# Recognizing a helical surface on a HigA-family antidote protein

A protein surface that mixes oily side chains with charged ones poses a double problem. A partner must cover the nonpolar groups while compensating any charges that it takes away from water. Here an antibody Fv faces such a surface on a HigA-family addiction module antidote protein from Bacillota. All structures and binding effects described are inferred by computation rather than observed.

Target sequence: MDKSTNAVAYAPGYYIRDILTILNISYNDFAQKMDMNLDEVTQLILGECELNEEIAKKLEAFFHVEASRWLTLEKQYRMTKK

Starting Fv: VH: QVQLQESGPGLVKPSETLSLTCTVSGFSIGDYLLHWVRQAPGKGLEWLGVINPSGSTRYNTPFTSRLTISVDTSKNQFSLKLSSVTAADTAVYYCARADDGLITHWGQGTLVTVSS VL: EIVLTQSPDFQSVTPKEKVTITCRASQSVVVFLHWYQQKPDQSPKLLIKHASKLHSGIPSRFSGSGSGTDFTLTINSLEAEDAATYYCQQDFSSPFTFGQGTKLEIK

The two are predicted to dock like this:
Amino acid sequence: MDKSTNAVAYAPGYYIRDILTILNISYNDFAQKMDMNLDEVTQLILGECELNEEIAKKLEAFFHVEASRWLTLEKQYRMTKK
Amino acid sequence: QVQLQESGPGLVKPSETLSLTCTVSGFSIGDYLLHWVRQAPGKGLEWLGVINPSGSTRYNTPFTSRLTISVDTSKNQFSLKLSSVTAADTAVYYCARADDGLITHWGQGTLVTVSS
Amino acid sequence: EIVLTQSPDFQSVTPKEKVTITCRASQSVVVFLHWYQQKPDQSPKLLIKHASKLHSGIPSRFSGSGSGTDFTLTINSLEAEDAATYYCQQDFSSPFTFGQGTKLEIK
Repeated sequence: MDKSTNAVAYAPGYYIRDILTILNISYNDFAQKMDMNLDEVTQLILGECELNEEIAKKLEAFFHVEASRWLTLEKQYRMTKK
Repeated sequence: QVQLQESGPGLVKPSETLSLTCTVSGFSIGDYLLHWVRQAPGKGLEWLGVINPSGSTRYNTPFTSRLTISVDTSKNQFSLKLSSVTAADTAVYYCARADDGLITHWGQGTLVTVSS
Repeated sequence: EIVLTQSPDFQSVTPKEKVTITCRASQSVVVFLHWYQQKPDQSPKLLIKHASKLHSGIPSRFSGSGSGTDFTLTINSLEAEDAATYYCQQDFSSPFTFGQGTKLEIK
């Protein structure tokens, strides 16, 4: 309810960073799991590159959060950023 | 307007539990990452921990056995409890909200003194 | 834990001069390094995010640079209101840490 009335859309990278922090997973380990280099991870975290379906499926496999939820977050973020 | 305000006792005896509440307005606490940070007199800033919207927490390593951060969504408040305090826990305590992963909104801070 | 070491600890400065403050991280934080300003008896205020991006509402005389382990905060043409303590902060790795601070005073 409150999220819909206070439409603050965080980049998906914000949620990724939160999960990595809570689970104490390094960006280097995350990069390896995602088959990405550290620069690509940095851009994903900062919301400076597109979170596409390929990335979303990797996130689903790693975090057990549906790819569709990651894609929804990306869409919401891009709409607020325009 | 986004506001955060710390409240609680300004004086706590050694070995007791320091307990603070952050009351917020202008946003729902269930929608944001929320932090506690402290600053000993004349010293720098020290991150204590964070709580996410699902209630999961991460604490700075020296505090993992003594610190509890929790939320009360019905009161739009979140809290800090620090057990077994000593003089080293004397500090100004800040609650804070993150935007885009960055701590951007801070409370005014409240001094808690632990008397020896 | 990533230790952030600022230099100098203290600097007495003249208005309109250029001021440079450095922050060195004990290991790479890539660009996950931020700068805060804290005036006496006030809460910290975000100035620079992700090493070099100016936060909304912050005057353009403030700028940041660096990546990896070496970072710089620059104040071009210091104003009297800039007397404060400045902190770098990293959120690359938990626990999040701050530098020890750099206090600027006006001569």

The prefixes H: and L: mark the binder's heavy and light chains, each numbered sequentially rather than by an antibody convention. Unprefixed residues belong to the target, whose site is mostly helical. Each substitution is made in the current lead, initially the starting Fv.

## Design 1: L:F92A

L:Phe92, in CDR-L3, rests against Tyr27, and alanine cuts it back to a methyl group. Here L:F92A sharply lowers predicted binding. No reliable bound arrangement emerges, so the reason is an inference: a methyl probably cannot replace the ring's broad contact with the tyrosine.

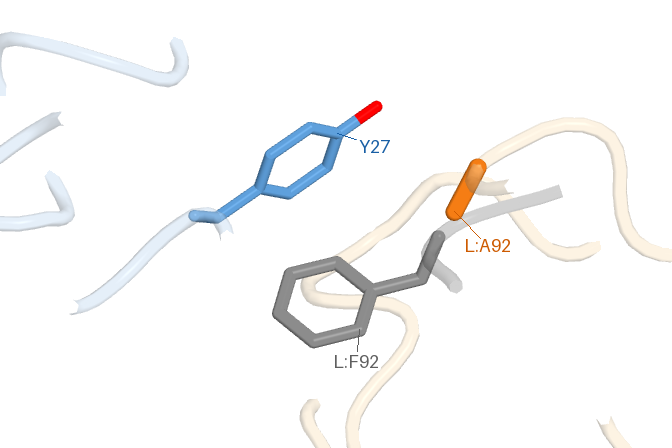
L:F92A beside Tyr27, with the old side chain in gray, the new one in orange and the target residue in blue. These views use one predicted model apiece and draw its polar contacts as dashes; the text counts only contacts that most of the models share.

## Design 2: L:D91V

L:Asp91 of CDR-L3 forms a salt bridge with Arg17, and valine removes its charge. Relative to the current lead, L:D91V weakens the modelled association. The valine merely grazes Tyr27. Elsewhere, H:Tyr32 gains a hydrogen bond to Tyr10 and L:Val30 loses contact with Leu38. The likeliest cost is leaving Arg17 without its counter-charge.

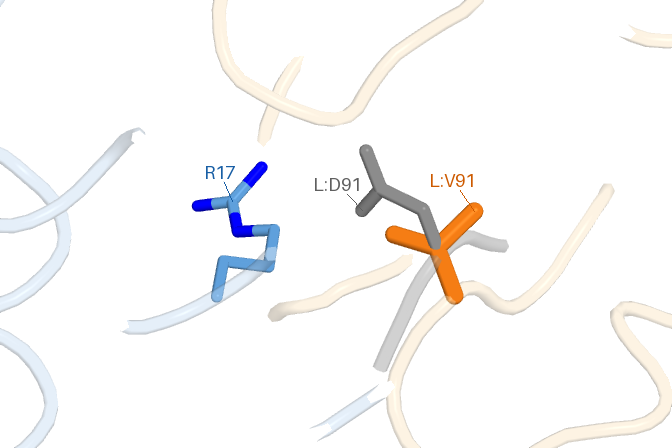
L:D91V with target Arg17.

## Design 3: L33Y in CDR-H1

H:Leu33 lies against Asp18, and tyrosine brings a longer, stiffer side chain. The binder bearing H:L33Y is predicted to hold the target less well than the current lead. Its placement is uncertain, but the ring may need more room than the leucine's niche offers.

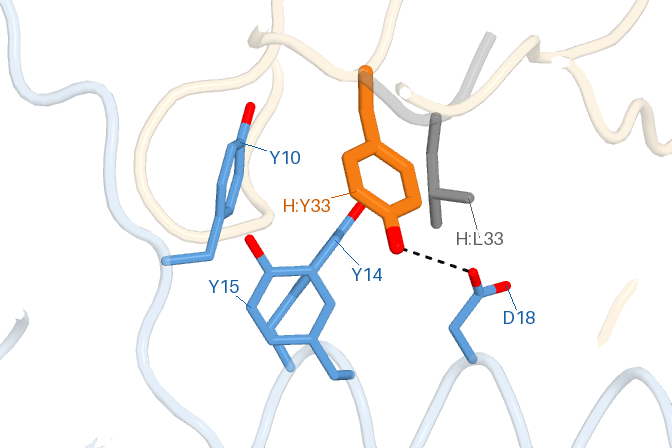
H:L33Y with target Tyr10, Tyr14, Tyr15 and Asp18.

## Design 4: L:V31W

L:Val31 of CDR-L1 only brushes Thr42 and Leu46. With the bulky indole of L:V31W introduced, computed affinity falls steeply. The new contacts cannot be assigned with confidence. Crowding is plausible, since a lightly touching residue need not have empty space beside it.

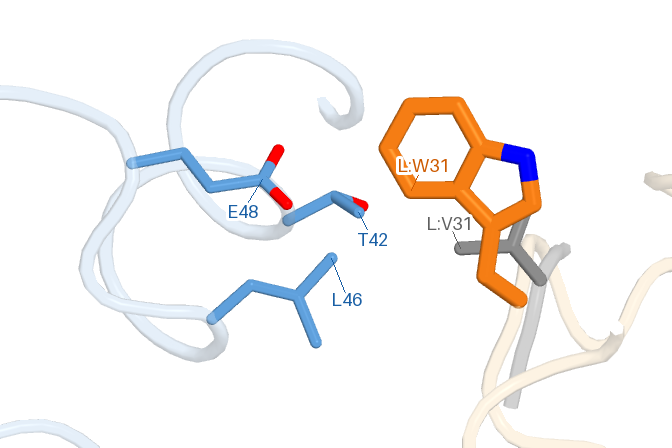
L:V31W with target Thr42, Leu46 and Glu48.

## Design 5: H:G101I

H:Gly101 of CDR-H3 makes marginal contact with Arg17, and isoleucine adds a branched hydrocarbon. The H:G101I substitution severely compromises predicted affinity. The model yields no dependable complex. Glycine may be needed because space is tight or because the loop adopts backbone angles that other residues resist.

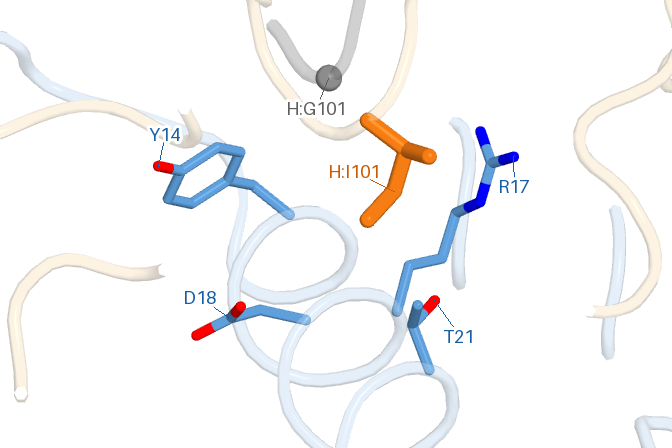
H:G101I with target Tyr14, Arg17, Asp18 and Thr21.

## Design 6: L:F96H

L:Phe96 of CDR-L3 covers Thr21, and histidine offers a smaller, more polar ring. For L:F96H, predicted binding deteriorates versus the current lead. The histidine scarcely reaches Thr21, suggesting that phenylalanine better matches the threonine's nonpolar face.

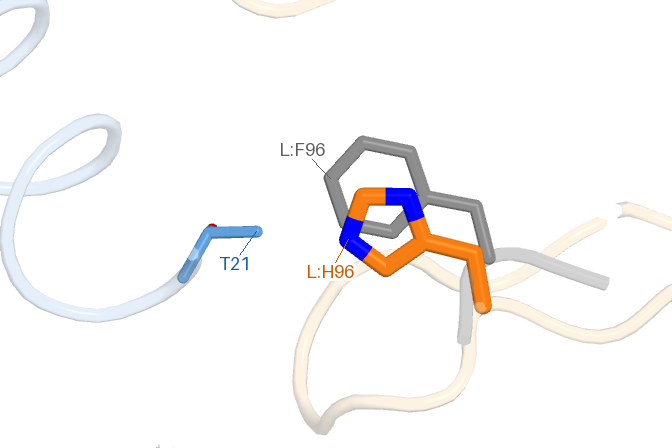
L:F96H with target Thr21.

## Design 7: L33R in CDR-H1

Arginine replaces H:Leu33, putting a positive charge at the position that contacts Asp18. Here H:L33R greatly lowers computed binding. The complex is too uncertain to establish any salt bridge. As with tyrosine, a longer and more polar side chain seems ill suited to this spot, even with an opposite charge nearby.

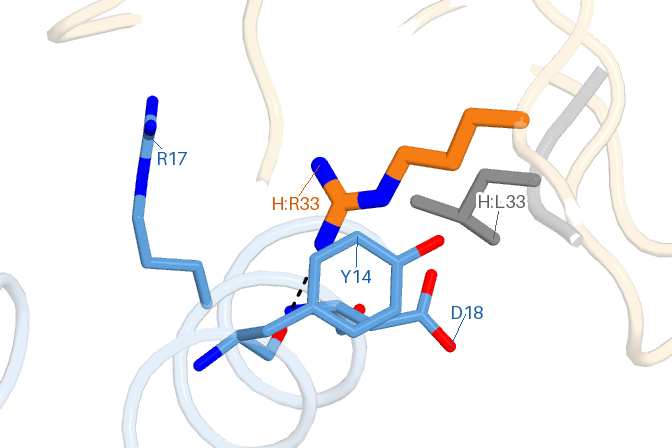
H:L33R with target Tyr14, Arg17 and Asp18.

## Design 8: L:F32N

L:Phe32 of CDR-L1 spans Tyr27, Thr42 and Ile45, and asparagine trades its ring for a small amide. Relative to the current lead, L:F32N drastically weakens the predicted association. No well-defined binding mode remains. An amide probably covers too little of this largely nonpolar patch and is costly to remove from water.

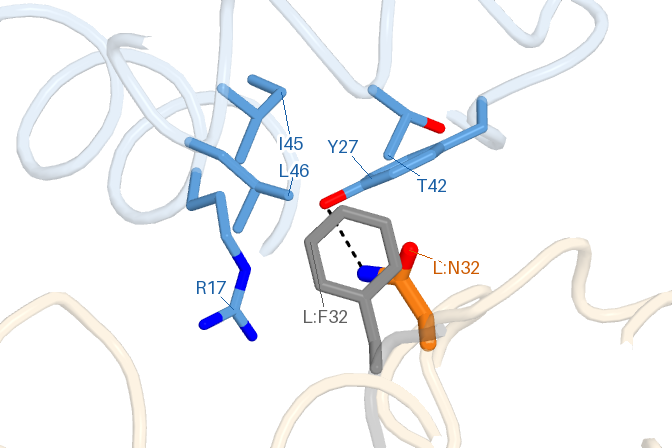
L:F32N with target Arg17, Tyr27, Thr42, Ile45 and Leu46.

## Design 9: H:T57I

H:Thr57 of CDR-H2 lightly touches Ile22, and isoleucine exchanges its hydroxyl for an ethyl group. The binder bearing H:T57I is expected to grip the target less well than the current lead. It cannot be positioned reliably, and the slender original contact does not explain the loss.

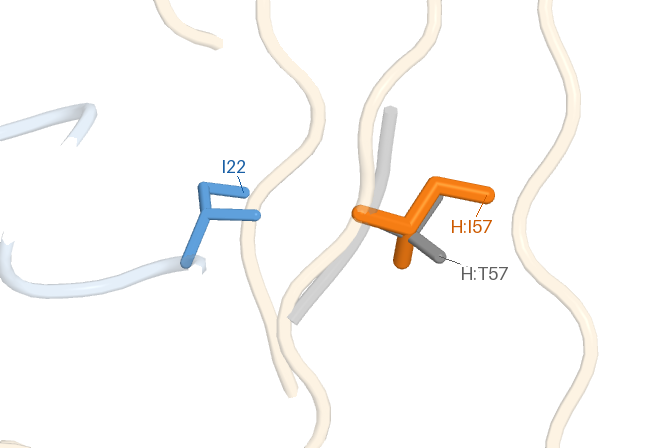
H:T57I near target Ile22, with the variant superimposed on the earlier design's pose.

## Design 10: H:S28K

H:Ser28 of CDR-H1 has no persistent contact with the target. With the positive charge of H:S28K introduced, modelled affinity holds about steady. Lysine finds no lasting partner either, and presumably stays in water. The substitution is not carried forward.

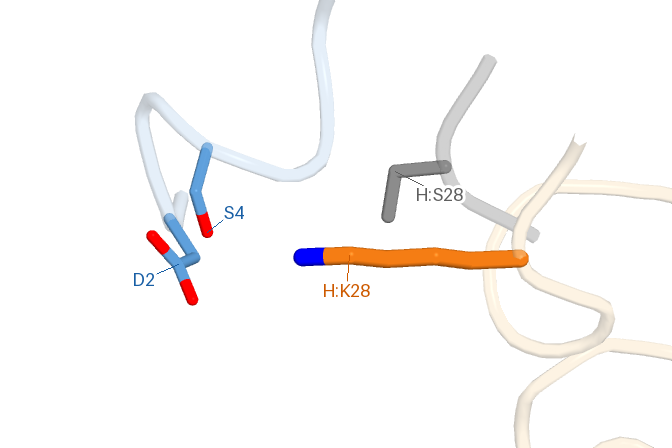
H:S28K with target Asp2 and Ser4.

## Design 11: H:R58A

H:Arg58 of CDR-H2 leans on Asn24, and alanine removes both its reach and its charge. The H:R58A substitution compromises predicted affinity. Alanine only skims Thr21 and Ile22, while L:Val30 loses its contact with Leu38. A methyl group appears too small to engage this stretch of the target.

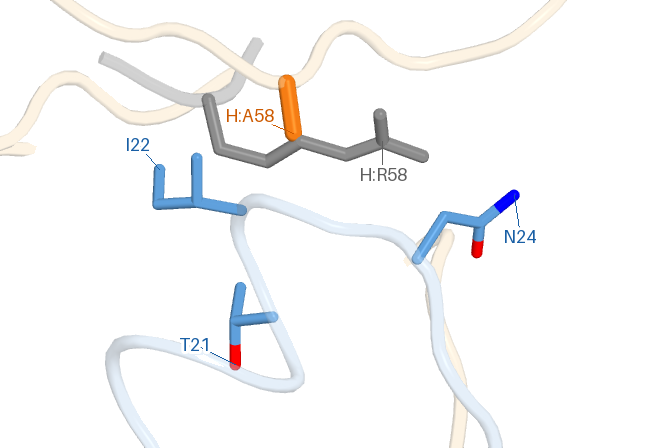
H:R58A with target Thr21, Ile22 and Asn24.

## Design 12: H:G101D

Aspartate replaces H:Gly101, adding a negative charge where the loop just meets Arg17. For H:G101D, computed binding deteriorates sharply versus the current lead. No trustworthy geometry results. Because acidic and hydrocarbon replacements fare alike, the constraint is probably space or backbone shape.

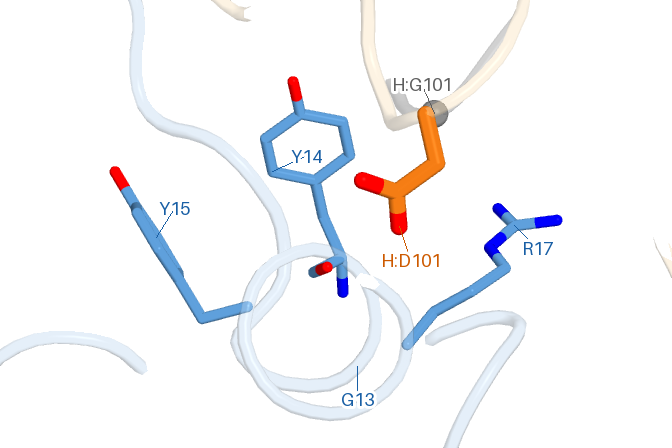
H:G101D with target Gly13, Tyr14, Tyr15 and Arg17, the variant overlaid on the earlier design's pose.

## Design 13: L:F92H

Histidine replaces L:Phe92, keeping an aromatic ring at the position that meets Tyr27. Here L:F92H lowers predicted binding by a wide margin. The new contacts are unresolved. Together with the alanine result, this suggests that the position needs a large nonpolar surface, which a polar ring does not supply.

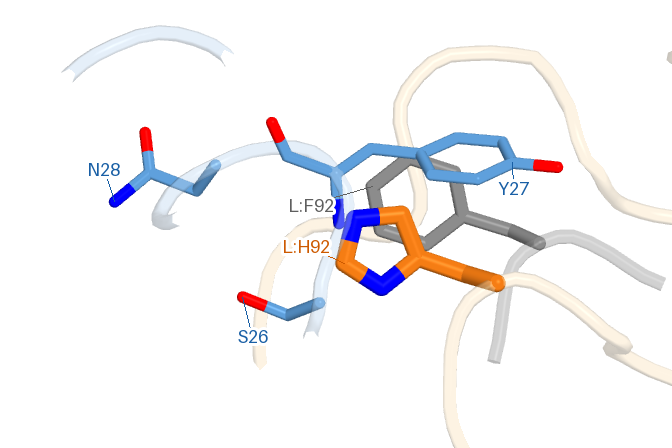
L:F92H with target Ser26, Tyr27 and Asn28.

## Design 14: H:D100F

H:Asp100 of CDR-H3 makes a backbone hydrogen bond to Arg17, and phenylalanine swaps its carboxylate for a nonpolar ring. Relative to the current lead, H:D100F greatly strengthens the modelled association. The ring nestles against Tyr10, Tyr14 and Tyr15. Burying this aromatic surface probably drives the gain, and removing a negative charge near Asp18 may also help. This design becomes the current lead.

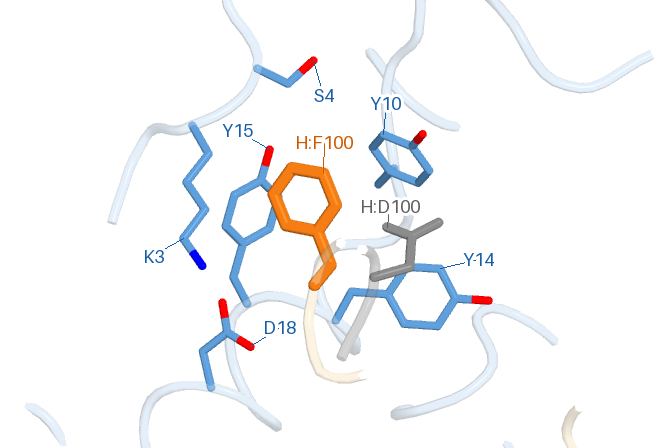
H:D100F with target Tyr10, Tyr14, Tyr15 and Asp18, the old binder superimposed on the new pose.

## Design 15: H:R58N

In the current lead, H:Arg58 contacts Asn24 and also hydrogen-bonds to the backbone of Ile22. Asparagine is shorter and neutral. The binder bearing H:R58N is predicted to hold the target better than the current lead.

The amide hydrogen-bonds to the backbone of Thr21 and lies against Ile22 and Asn24. H:Leu33 gains contact with Thr21, as does H:Val50 with Ile22. A compact polar group may let the surfaces settle closer while providing a hydrogen bond that alanine cannot. This design, which retains H:D100F, becomes the current lead.

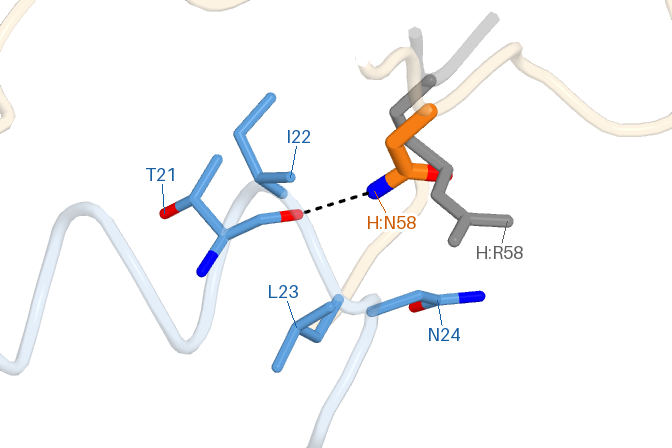
H:R58N with target Thr21, Ile22, Leu23 and Asn24.

## Design 16: H:T57L

H:Thr57 still only brushes Ile22, and leucine offers a larger nonpolar side chain. With H:T57L introduced, predicted affinity is about unchanged. Leucine's contact with Ile22 is just as faint, and it is not kept. The contacts do not explain why isoleucine fares worse, and the two are tried in different leads.

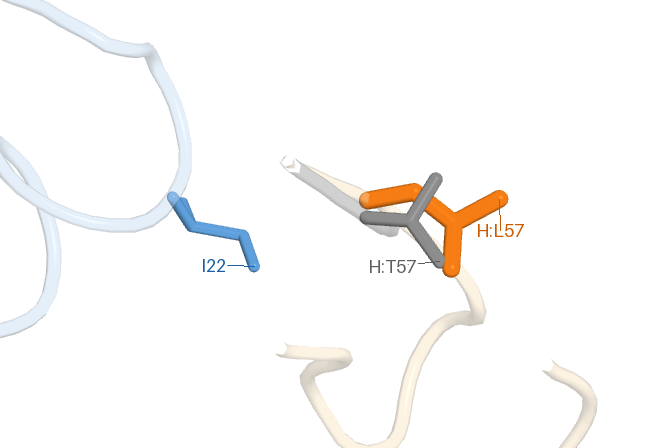
H:T57L with target Ile22.

## What the target asks of a binder

The best design overall is Design 15, which carries H:D100F and H:R58N and is predicted to bind far better than the starting Fv.

Final Fv: VH: QVQLQESGPGLVKPSETLSLTCTVSGFSIGDYLLHWVRQAPGKGLEWLGVINPSGSTNYNTPFTSRLTISVDTSKNQFSLKLSSVTAADTAVYYCARADFGLITHWGQGTLVTVSS VL: EIVLTQSPDFQSVTPKEKVTITCRASQSVVVFLHWYQQKPDQSPKLLIKHASKLHSGIPSRFSGSGSGTDFTLTINSLEAEDAATYYCQQDFSSPFTFGQGTKLEIK

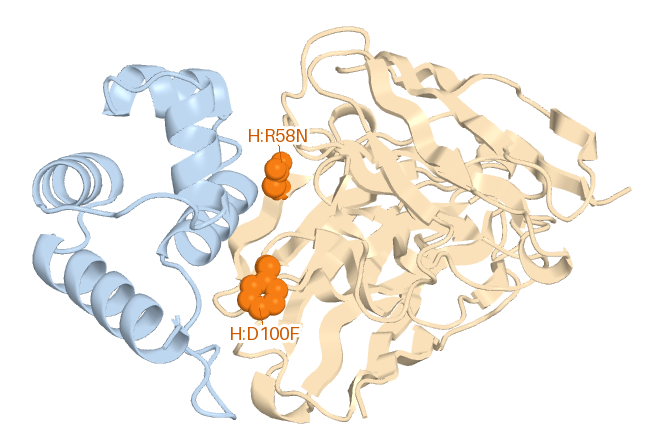
The final complex, with the target in pale blue, the binder in pale orange and the side chains that differ from the start as orange spheres.

The predictions favor large nonpolar rings around a satisfied charge. In the final model, H:Phe100 meets Tyr10 and Tyr14 while keeping the backbone hydrogen bond to Arg17. L:Phe92 covers Tyr27 and Leu38, L:Phe96 covers Thr21, and L:Phe32 spans Arg17, Tyr27, Thr42 and Ile45. An acidic side chain, L:Asp91, is favored as the partner of Arg17. L:His50 also hydrogen-bonds to Arg17 and L:Lys53 pairs with Glu48, although no substitution tests either.

Around these anchors, the models prefer compact residues: H:Gly101 with no side chain, aliphatic H:Leu33 against Asp18, Thr21 and Ile22, and the short amide of H:Asn58 reaching the target's backbone. They disfavor smaller or more polar replacements for the light-chain rings, added bulk at L:Val31 or H:Leu33, and charges placed at H:Leu33 or H:Gly101 simply because an opposite charge lies nearby. The substitutions tried at peripheral H:Ser28 and H:Thr57 bring no predicted gain.